Interviewer: What surface of the target does the binder cover?

Designer: A helical patch on uridine kinase from Bacillariophyta, the diatoms. It offers exposed hydrophobic side chains with charged ones around them, and the third helix of a 74-residue minibinder lies against it. All structures and binding effects here are computed predictions and may be mistaken.

Interviewer: The target sequence, possibly a single domain, is: MIPITIGIAGGTGAGKTTLARKLFEALGGEENVNYLIHDSYYKCLKHKSIEERAKTNFDHPEALDTDLLIEHVRCLKQGVTCDVPTYDFTTHSRTDETKPMVTRKIILIEGILLFCHPVLAKEMDVKVFVDADADIRLARRLQRDTKERGRTFEEVIAQYQKTVRPMHEEWVEPSKKVADLIVHSNGHSMVVAVDMLTNHLRCKANISA

The starting binder is: MSFLERVFTAPGWPLFEERELPDASPEDRNTVYRALAYVRAAVMALSEEAVEELRRLLDRGDRAGVRAHFRRLQ

Structure prediction before any mutation:
């Protein structure tokens, strides 16, 4: 049986990870779901100095090894185990570890730039874009990056102006047109979306409640 | 006082004005201003009702109202 594939996109801080994780849990976790994160597929920059790595535009589609993600999705659809990379956001490099992934009933992919890549988008049966206003997205990014990633507010705001907002406008927002469904990032809409998508995916994947 | 301390502690918030982002467009400054207001609301654990009132004040551009709202709620 070929796994059903769902992609969840949205700007940084929009709520895509929240939706993806709620679906992952509701569908039975690793028993039923291959959960792939596009951000784990950033191209490795170990060949560059730390200073050079810090200057890289990580918000541009070319920063990501999307060809490898496509290869892994296709491998999983063929029942072939793949080794999923892990990425260290503090050093801007891939770690030495990979996670072996065995095909499950559902492939769940999350990423900001997923729908910028037509070949990758064609691998997905369901394409969801989580939508939120720019101020809400920036607020959430500020809280996450300062709490979890060792950034200052000043660094986050500078990066927002320099690359995050321009790349969002050029690549992320236009890619919303590729989505089958748009989910508003508020509490009620997220609850409805999780319920509807869980039931649909369970049905398509022959997973009992 | 650091930028972060001014955002979260100073009376009459927000202290963040054009001088903190001199090269930013007015739209970018407004986005940053609103984002910092929501961060402060989250740090203060404001109720949903208080956050909704903040949103209405922000939508109207009522910066004096935003400052008064935070002052009342500490």
């Amino acid at each position: 049986m070929i796994p059903i594939t769902i992609g969840i996109a949205g700007g940084t801080g929009a709520g895509k990870t929240t939706l993806a994780r709620k679906l992952f849990e509701a569908l039975g976790g690793e028993e039923n779901v291959n959960y792939l994160i596009h951000d784990s597929y950033y191209k490795c920059l170990k060949h560059k100095s730390i200073e050079e790595r810090a200057k890289t535009n990580f918000d541009h589609p070319e920063a990501l090894d999307t060809d490898l993600l496509i290869e892994h999705v296709r491998c999983l659809k063929q029942g072939v185990t793949c080794d999923v990379p892990t990425y260290d956001f503090t050093t801007h490099s891939r770690t030495d570890e990979t996670k072996p992934m065995v095909t499950r009933k559902i492939i769940l992919i999350e990423g900001i730039l997923l729908f910028c890549h037509p070949v990758l988008a064609k691998e997905m049966d369901v394409k969801v874009f989580v939508d939120a206003d720019a101020d809400i997205r920036l607020a959430r990014r500020l809280q996450r990056d300062t709490k979890e990633r060792g950034r200052t507010f000043e660094e986050v705001i500078a990066q927002y102006q320099k690359t995050v907002r321009p790349m969002h406008e050029e690549w992320v927002e236009p890619s919303k047109k590729v989505a089958d469904l748009i989910v508003h990032s508020n509490g009620h809409s997220m609850v409805v979306a999780v319920d509807m998508l869980t039931n649909h995916l369970r049905c398509k994947a022959n997973i009992s409640a | 006082m650091s930028f972060l301390e001014r955002v979260f502690t100073a009376p009459g918030w927000p202290l963040f004005e054009e001088r903190e982002l001199p090269d930013a467009s007015p739209e970018d400054r407004n986005t940053v201003y609103r984002a910092l207001a929501y961060v402060r609301a989250a740090v203060m654990a404001l109720s949903e009702e208080a956050v909704e009132e903040l949103r209405r004040l922000l939508d109207r551009g009522d910066r004096a109202g935003v400052r008064a709202h935070f002052r009342r709620l500490q």

In the first round, the binder's Arg34 goes to Lys. What happens?

Designer: The mutant is far less likely to bind, by the model. Arg34, on the third helix, rests against the target's Asp135 and forms a salt bridge with it. With lysine, the binder has no reliable placement. The charge is the same, so arginine's reach or its broad, hydrogen-bonding tip probably matters.

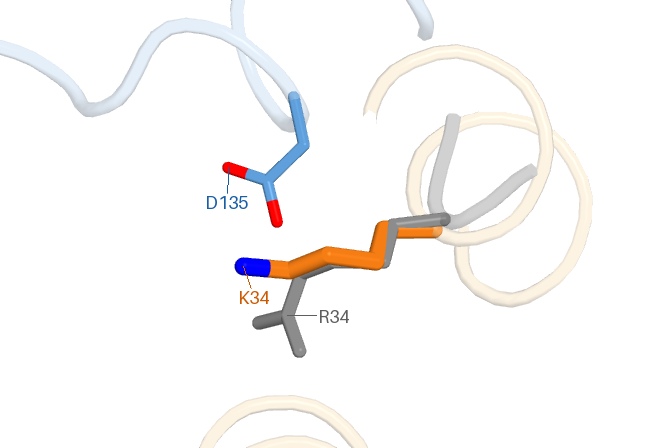
Arg34 to Lys beside the target's Asp135, with the old side chain gray, the new one orange and target residues blue. These views use one predicted model apiece and draw its polar contacts as dashes; the text follows the consensus of the predictions, so the two can differ.

Interviewer: What about Val7 to Ile in the binder's first helix?

Designer: It scores level with the start. Neither side chain makes steady contact with the target. Elsewhere, the binder's Leu4 gains the target's Glu154 while its Leu21 loses the target's Ile157. The starting sequence remains the working design.

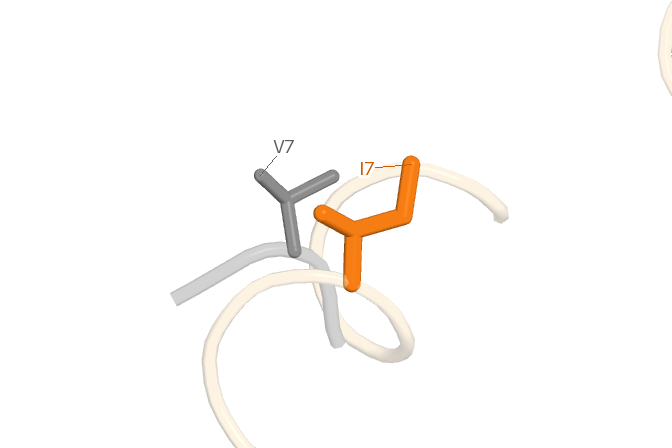
Val7 to Ile, with no target residue close enough to draw.

Interviewer: And Leu36 to Phe, on the third helix?

Designer: That scores below the working design. Leucine and phenylalanine both lie against the target's Phe153, so the contacts don't explain the drop. The rigid ring may fit the space less comfortably. Leucine stays.

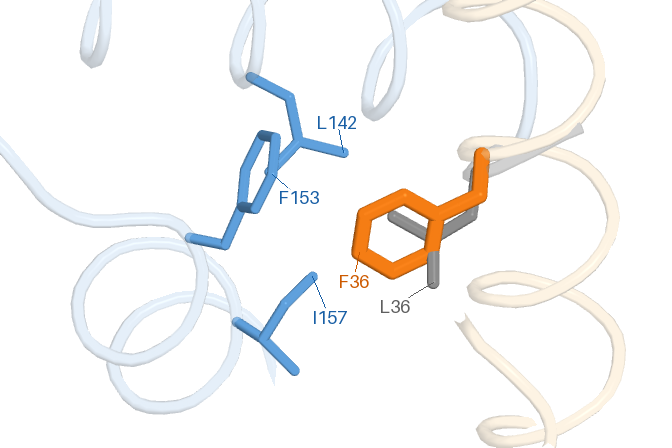
Leu36 to Phe near the target's Leu142, Phe153 and Ile157.

Interviewer: How does Val43 to Glu fare, farther along that helix?

Designer: By the model, it is more likely to bind. Valine has no steady target contact, and glutamate only grazes the target's Phe153. The binder's Val32 gains the target's Leu138 and Tyr160, its Leu36 moves from Phe153 to Ile157, and its Thr31 loses Tyr160. The benefit may come from that repacking, since glutamate itself does little at the interface. Glu43 joins the working design.

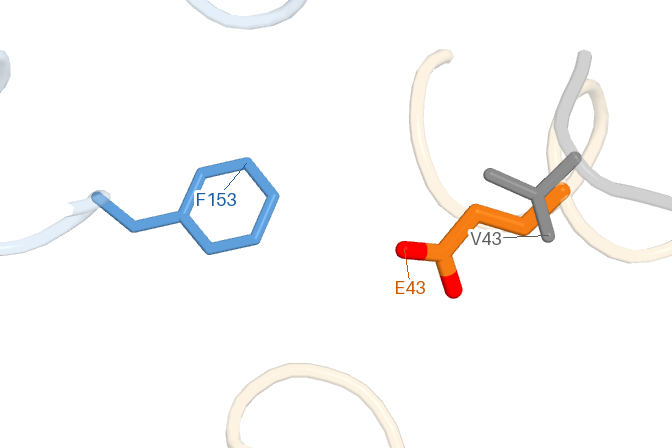
Val43 to Glu beside the target's Phe153.

Interviewer: What does Leu21 to Arg do, in the loop before the third helix?

Designer: It scores far below the working design. Leucine sits against the target's Ile157 and Gln161. Arginine instead forms salt bridges with the target's Asp133 and Asp135, and the binder shifts position. Packing is lost between binder Phe3 and target Glu154, binder Asp28 and target Arg165, and binder Val32 and target Leu138. The new charge pairs apparently cannot make up for that, so Leu21 stays.

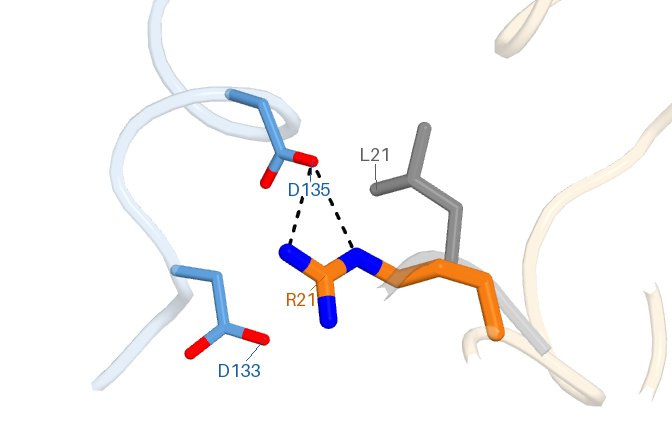
Leu21 to Arg with the target's Asp133 and Asp135, the old binder laid onto the new pose.

Interviewer: Back on the third helix, what comes of Thr31 to Ile?

Designer: This one scores above the working design. Threonine touches the target's Ala134 and Asp135; isoleucine keeps both and reaches Tyr160. A longer, nonpolar side chain plausibly suits that aromatic neighbor. Meanwhile the binder's Val32 gives up Tyr160, and its Glu27 gains a salt bridge to the target's Arg165 as its Asp28 stops packing there. Ile31 is carried forward with Glu43.

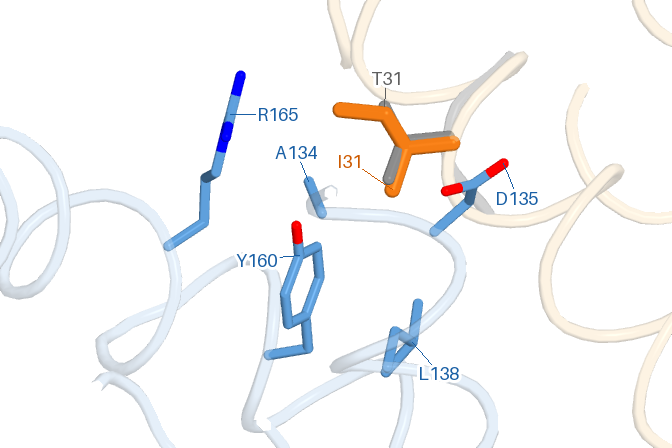
Thr31 to Ile among the target's Ala134, Asp135, Leu138, Tyr160 and Arg165.

Interviewer: And Ala24 to Asn, in the binder's loop?

Designer: The model makes it far less likely to bind. Alanine just brushes the target's Gln161, whereas asparagine hydrogen-bonds to it, and the binder's Val32 loses the target's Leu138. That hardly explains so large a fall, though an exposed hydrogen bond often gains little because water offers the same. Alanine is retained.

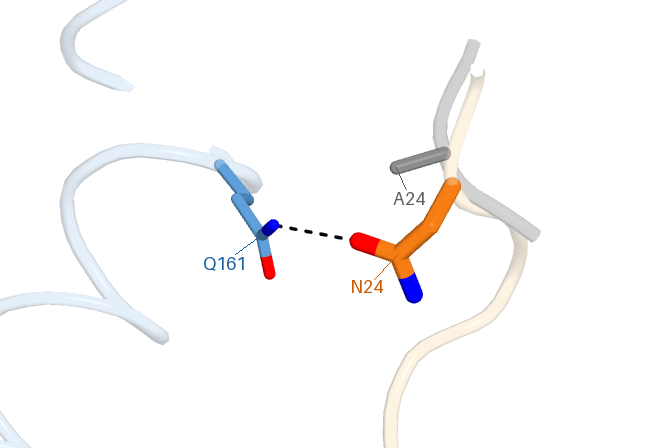
Ala24 to Asn beside the target's Gln161.

Interviewer: What happens with Arg34 to Trp?

Designer: It lands far below the working design, with no dependable binding arrangement. Tryptophan is large but uncharged, and cannot replace the salt bridge to the target's Asp135. Together with lysine, this suggests the position needs arginine's combination of charge and shape.

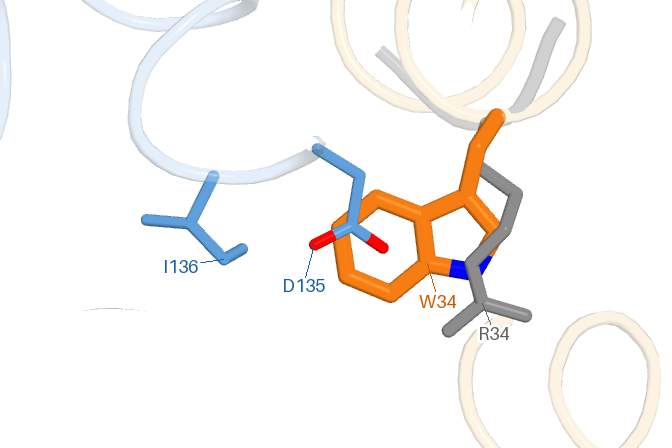
Arg34 to Trp near the target's Asp135 and Ile136, the variant laid onto the earlier design's pose.

Interviewer: How about its neighbor, Ala35 to Glu?

Designer: Binding becomes far less likely, by the model. Alanine's methyl group nestles against the target's Asp135, Leu138 and Ala139. With glutamate, the model cannot settle on a complex. The longer side chain probably lacks room, and it would bring a negative charge close to Asp135.

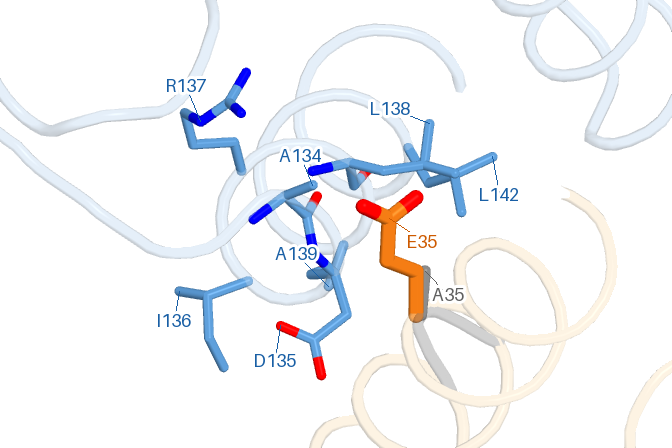
Ala35 to Glu with target residues Ala134 through Ala139 and Leu142, the variant laid onto the earlier design's pose.

Interviewer: And Ala35 to Val?

Designer: Valine also scores far below the working design, and the binder's position becomes uncertain. It is nonpolar and only modestly larger than alanine, so charge cannot be the whole story. Its branches may crowd the spot alanine fills, and it is a weaker helix former.

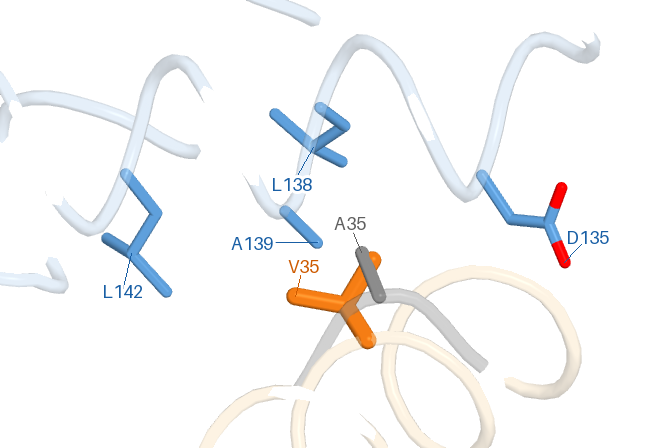
Ala35 to Val near the target's Asp135, Leu138, Ala139 and Leu142.

Interviewer: What does Ala35 to Asn give?

Designer: A design far less likely to bind, by the model, again without a trustworthy placement. Asparagine is neutral and polar, but it too needs more space than alanine's snug seat against the target's Leu138 and Ala139 seems to allow.

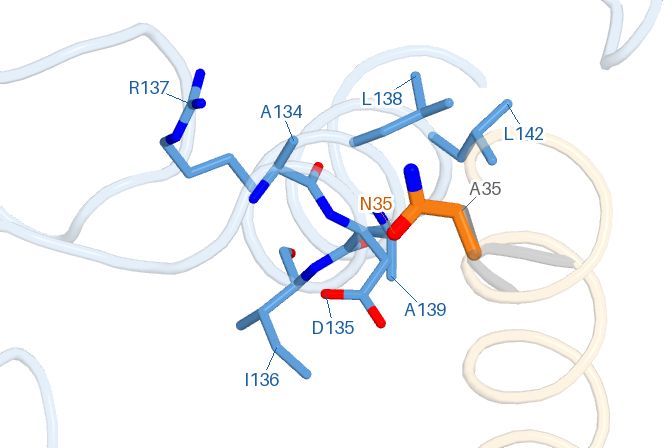
Ala35 to Asn with target residues Ala134 through Ala139 and Leu142, the variant laid onto the earlier design's pose.

Interviewer: What about Leu36 to Ile?

Designer: The mutation scores below the working design. Leucine now rests on the target's Ile157, which isoleucine hardly reaches. The two are the same size, but isoleucine branches nearer the backbone. Since phenylalanine also loses ground here, leucine's shape appears to matter beyond its being hydrophobic.

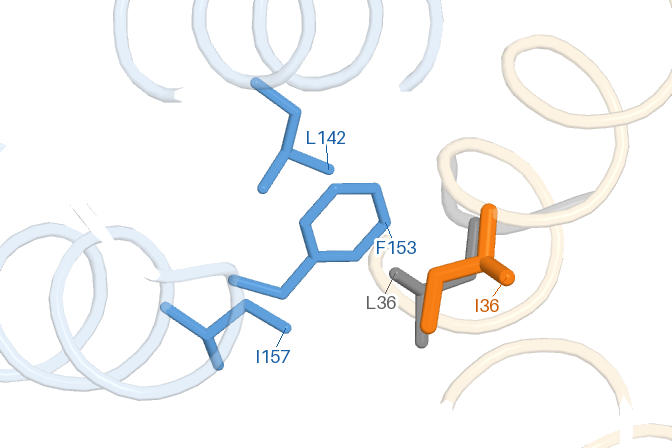
Leu36 to Ile near the target's Leu142, Phe153 and Ile157.

Interviewer: And Ala35 to Ile?

Designer: It falls far below the working design, and no convincing complex replaces alanine's fit against the target's Asp135, Leu138 and Ala139. Charged, polar and hydrophobic replacements all fare alike, and all are bigger, so size is the likeliest cause. Ala35 stays.

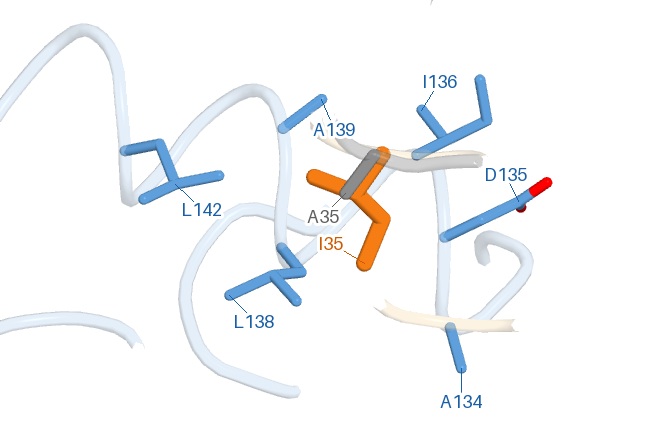
Ala35 to Ile with the target's Ala134, Asp135, Ile136, Leu138, Ala139 and Leu142, the variant laid onto the earlier design's pose.

Interviewer: One helical turn along, what does Val39 to Phe do?

Designer: By the model, that binder is far less likely to bind. Valine fits among the target's Ala139, Leu142, Gln143 and Phe153. With phenylalanine, the prediction offers no secure placement. The space is probably already full, and a ring would push the helices apart. Valine remains.

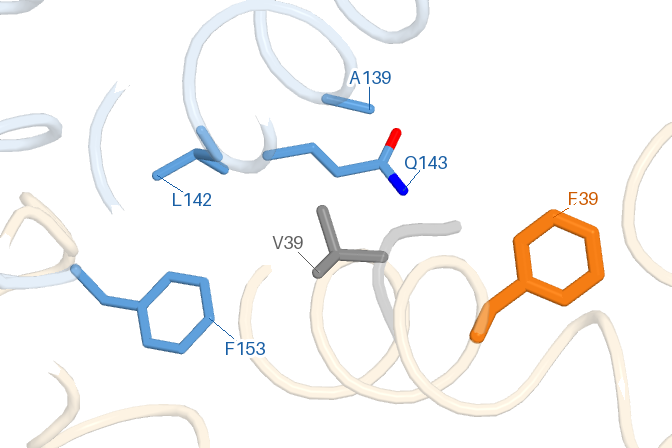
Val39 to Phe with the target's Ala139, Leu142, Gln143 and Phe153, the variant laid onto the earlier design's pose.

Interviewer: How does Glu20 to Phe turn out, in the binder's second helix?

Designer: It scores above the working design. Glutamate makes no steady target contact, while phenylalanine lies against the target's Glu154. The ring can cover that side chain's nonpolar stem, and removing a negative charge nearby may ease repulsion; either could contribute. Phe20 enters the working design.

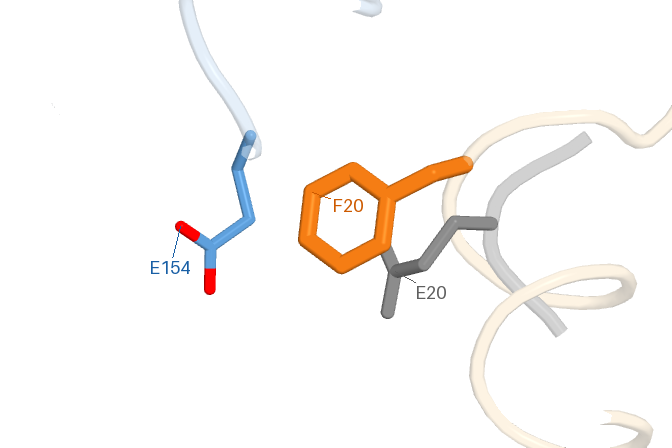
Glu20 to Phe beside the target's Glu154.

Interviewer: And Phe3 to Leu, in the first helix?

Designer: It is about as likely to bind as before, by the model. Phenylalanine touches the target's Phe153 and Glu154, and leucine keeps only Phe153. The ring seems dispensable provided something hydrophobic meets Phe153. With no gain, Phe3 stays.

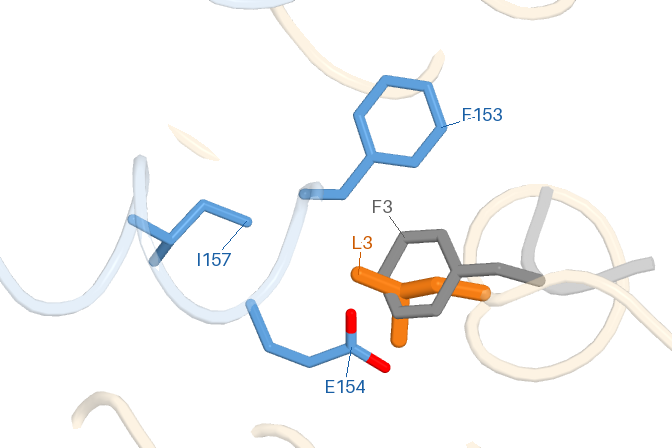
Phe3 to Leu near the target's Phe153, Glu154 and Ile157.

Interviewer: Which design comes out best overall?

Designer: The one carrying Val43 to Glu, Thr31 to Ile and Glu20 to Phe. It scores far above the start, and its predicted interface is confident.

Its sequence is: MSFLERVFTAPGWPLFEERFLPDASPEDRNIVYRALAYVRAAEMALSEEAVEELRRLLDRGDRAGVRAHFRRLQ

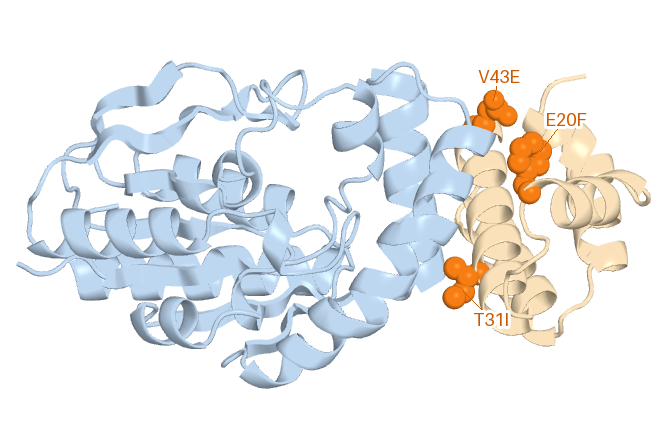
The whole final complex, target pale blue and binder pale orange, with side chains that differ from the start as orange spheres.

Interviewer: So what does this target want from a binder?

Designer: The predictions favor a closely fitted helix. On the binder, that means arginine at 34 for the target's Asp135, tiny alanine at 35 against Leu138 and Ala139, leucine at 36 on Ile157, and compact valine at 39 among Leu142, Gln143 and Phe153. Isoleucine at 31 extends the packing to the target's Tyr160. The binder's Val32 and Tyr38 add packing, and its Glu27 and Asp28 pair with the target's Arg165, though none of those four is mutated here.

Around that core, the model favors phenylalanine at binder position 20 beside the target's Glu154, glutamate at 43, and leucine and alanine at loop positions 21 and 24. Either phenylalanine or leucine serves at 3. It disfavors extra bulk at 35 or 39, lysine or tryptophan at 34, and a differently shaped hydrophobic side chain at 36. It also disfavors arginine at 21 and asparagine at 24, where new polar contacts come with lost packing.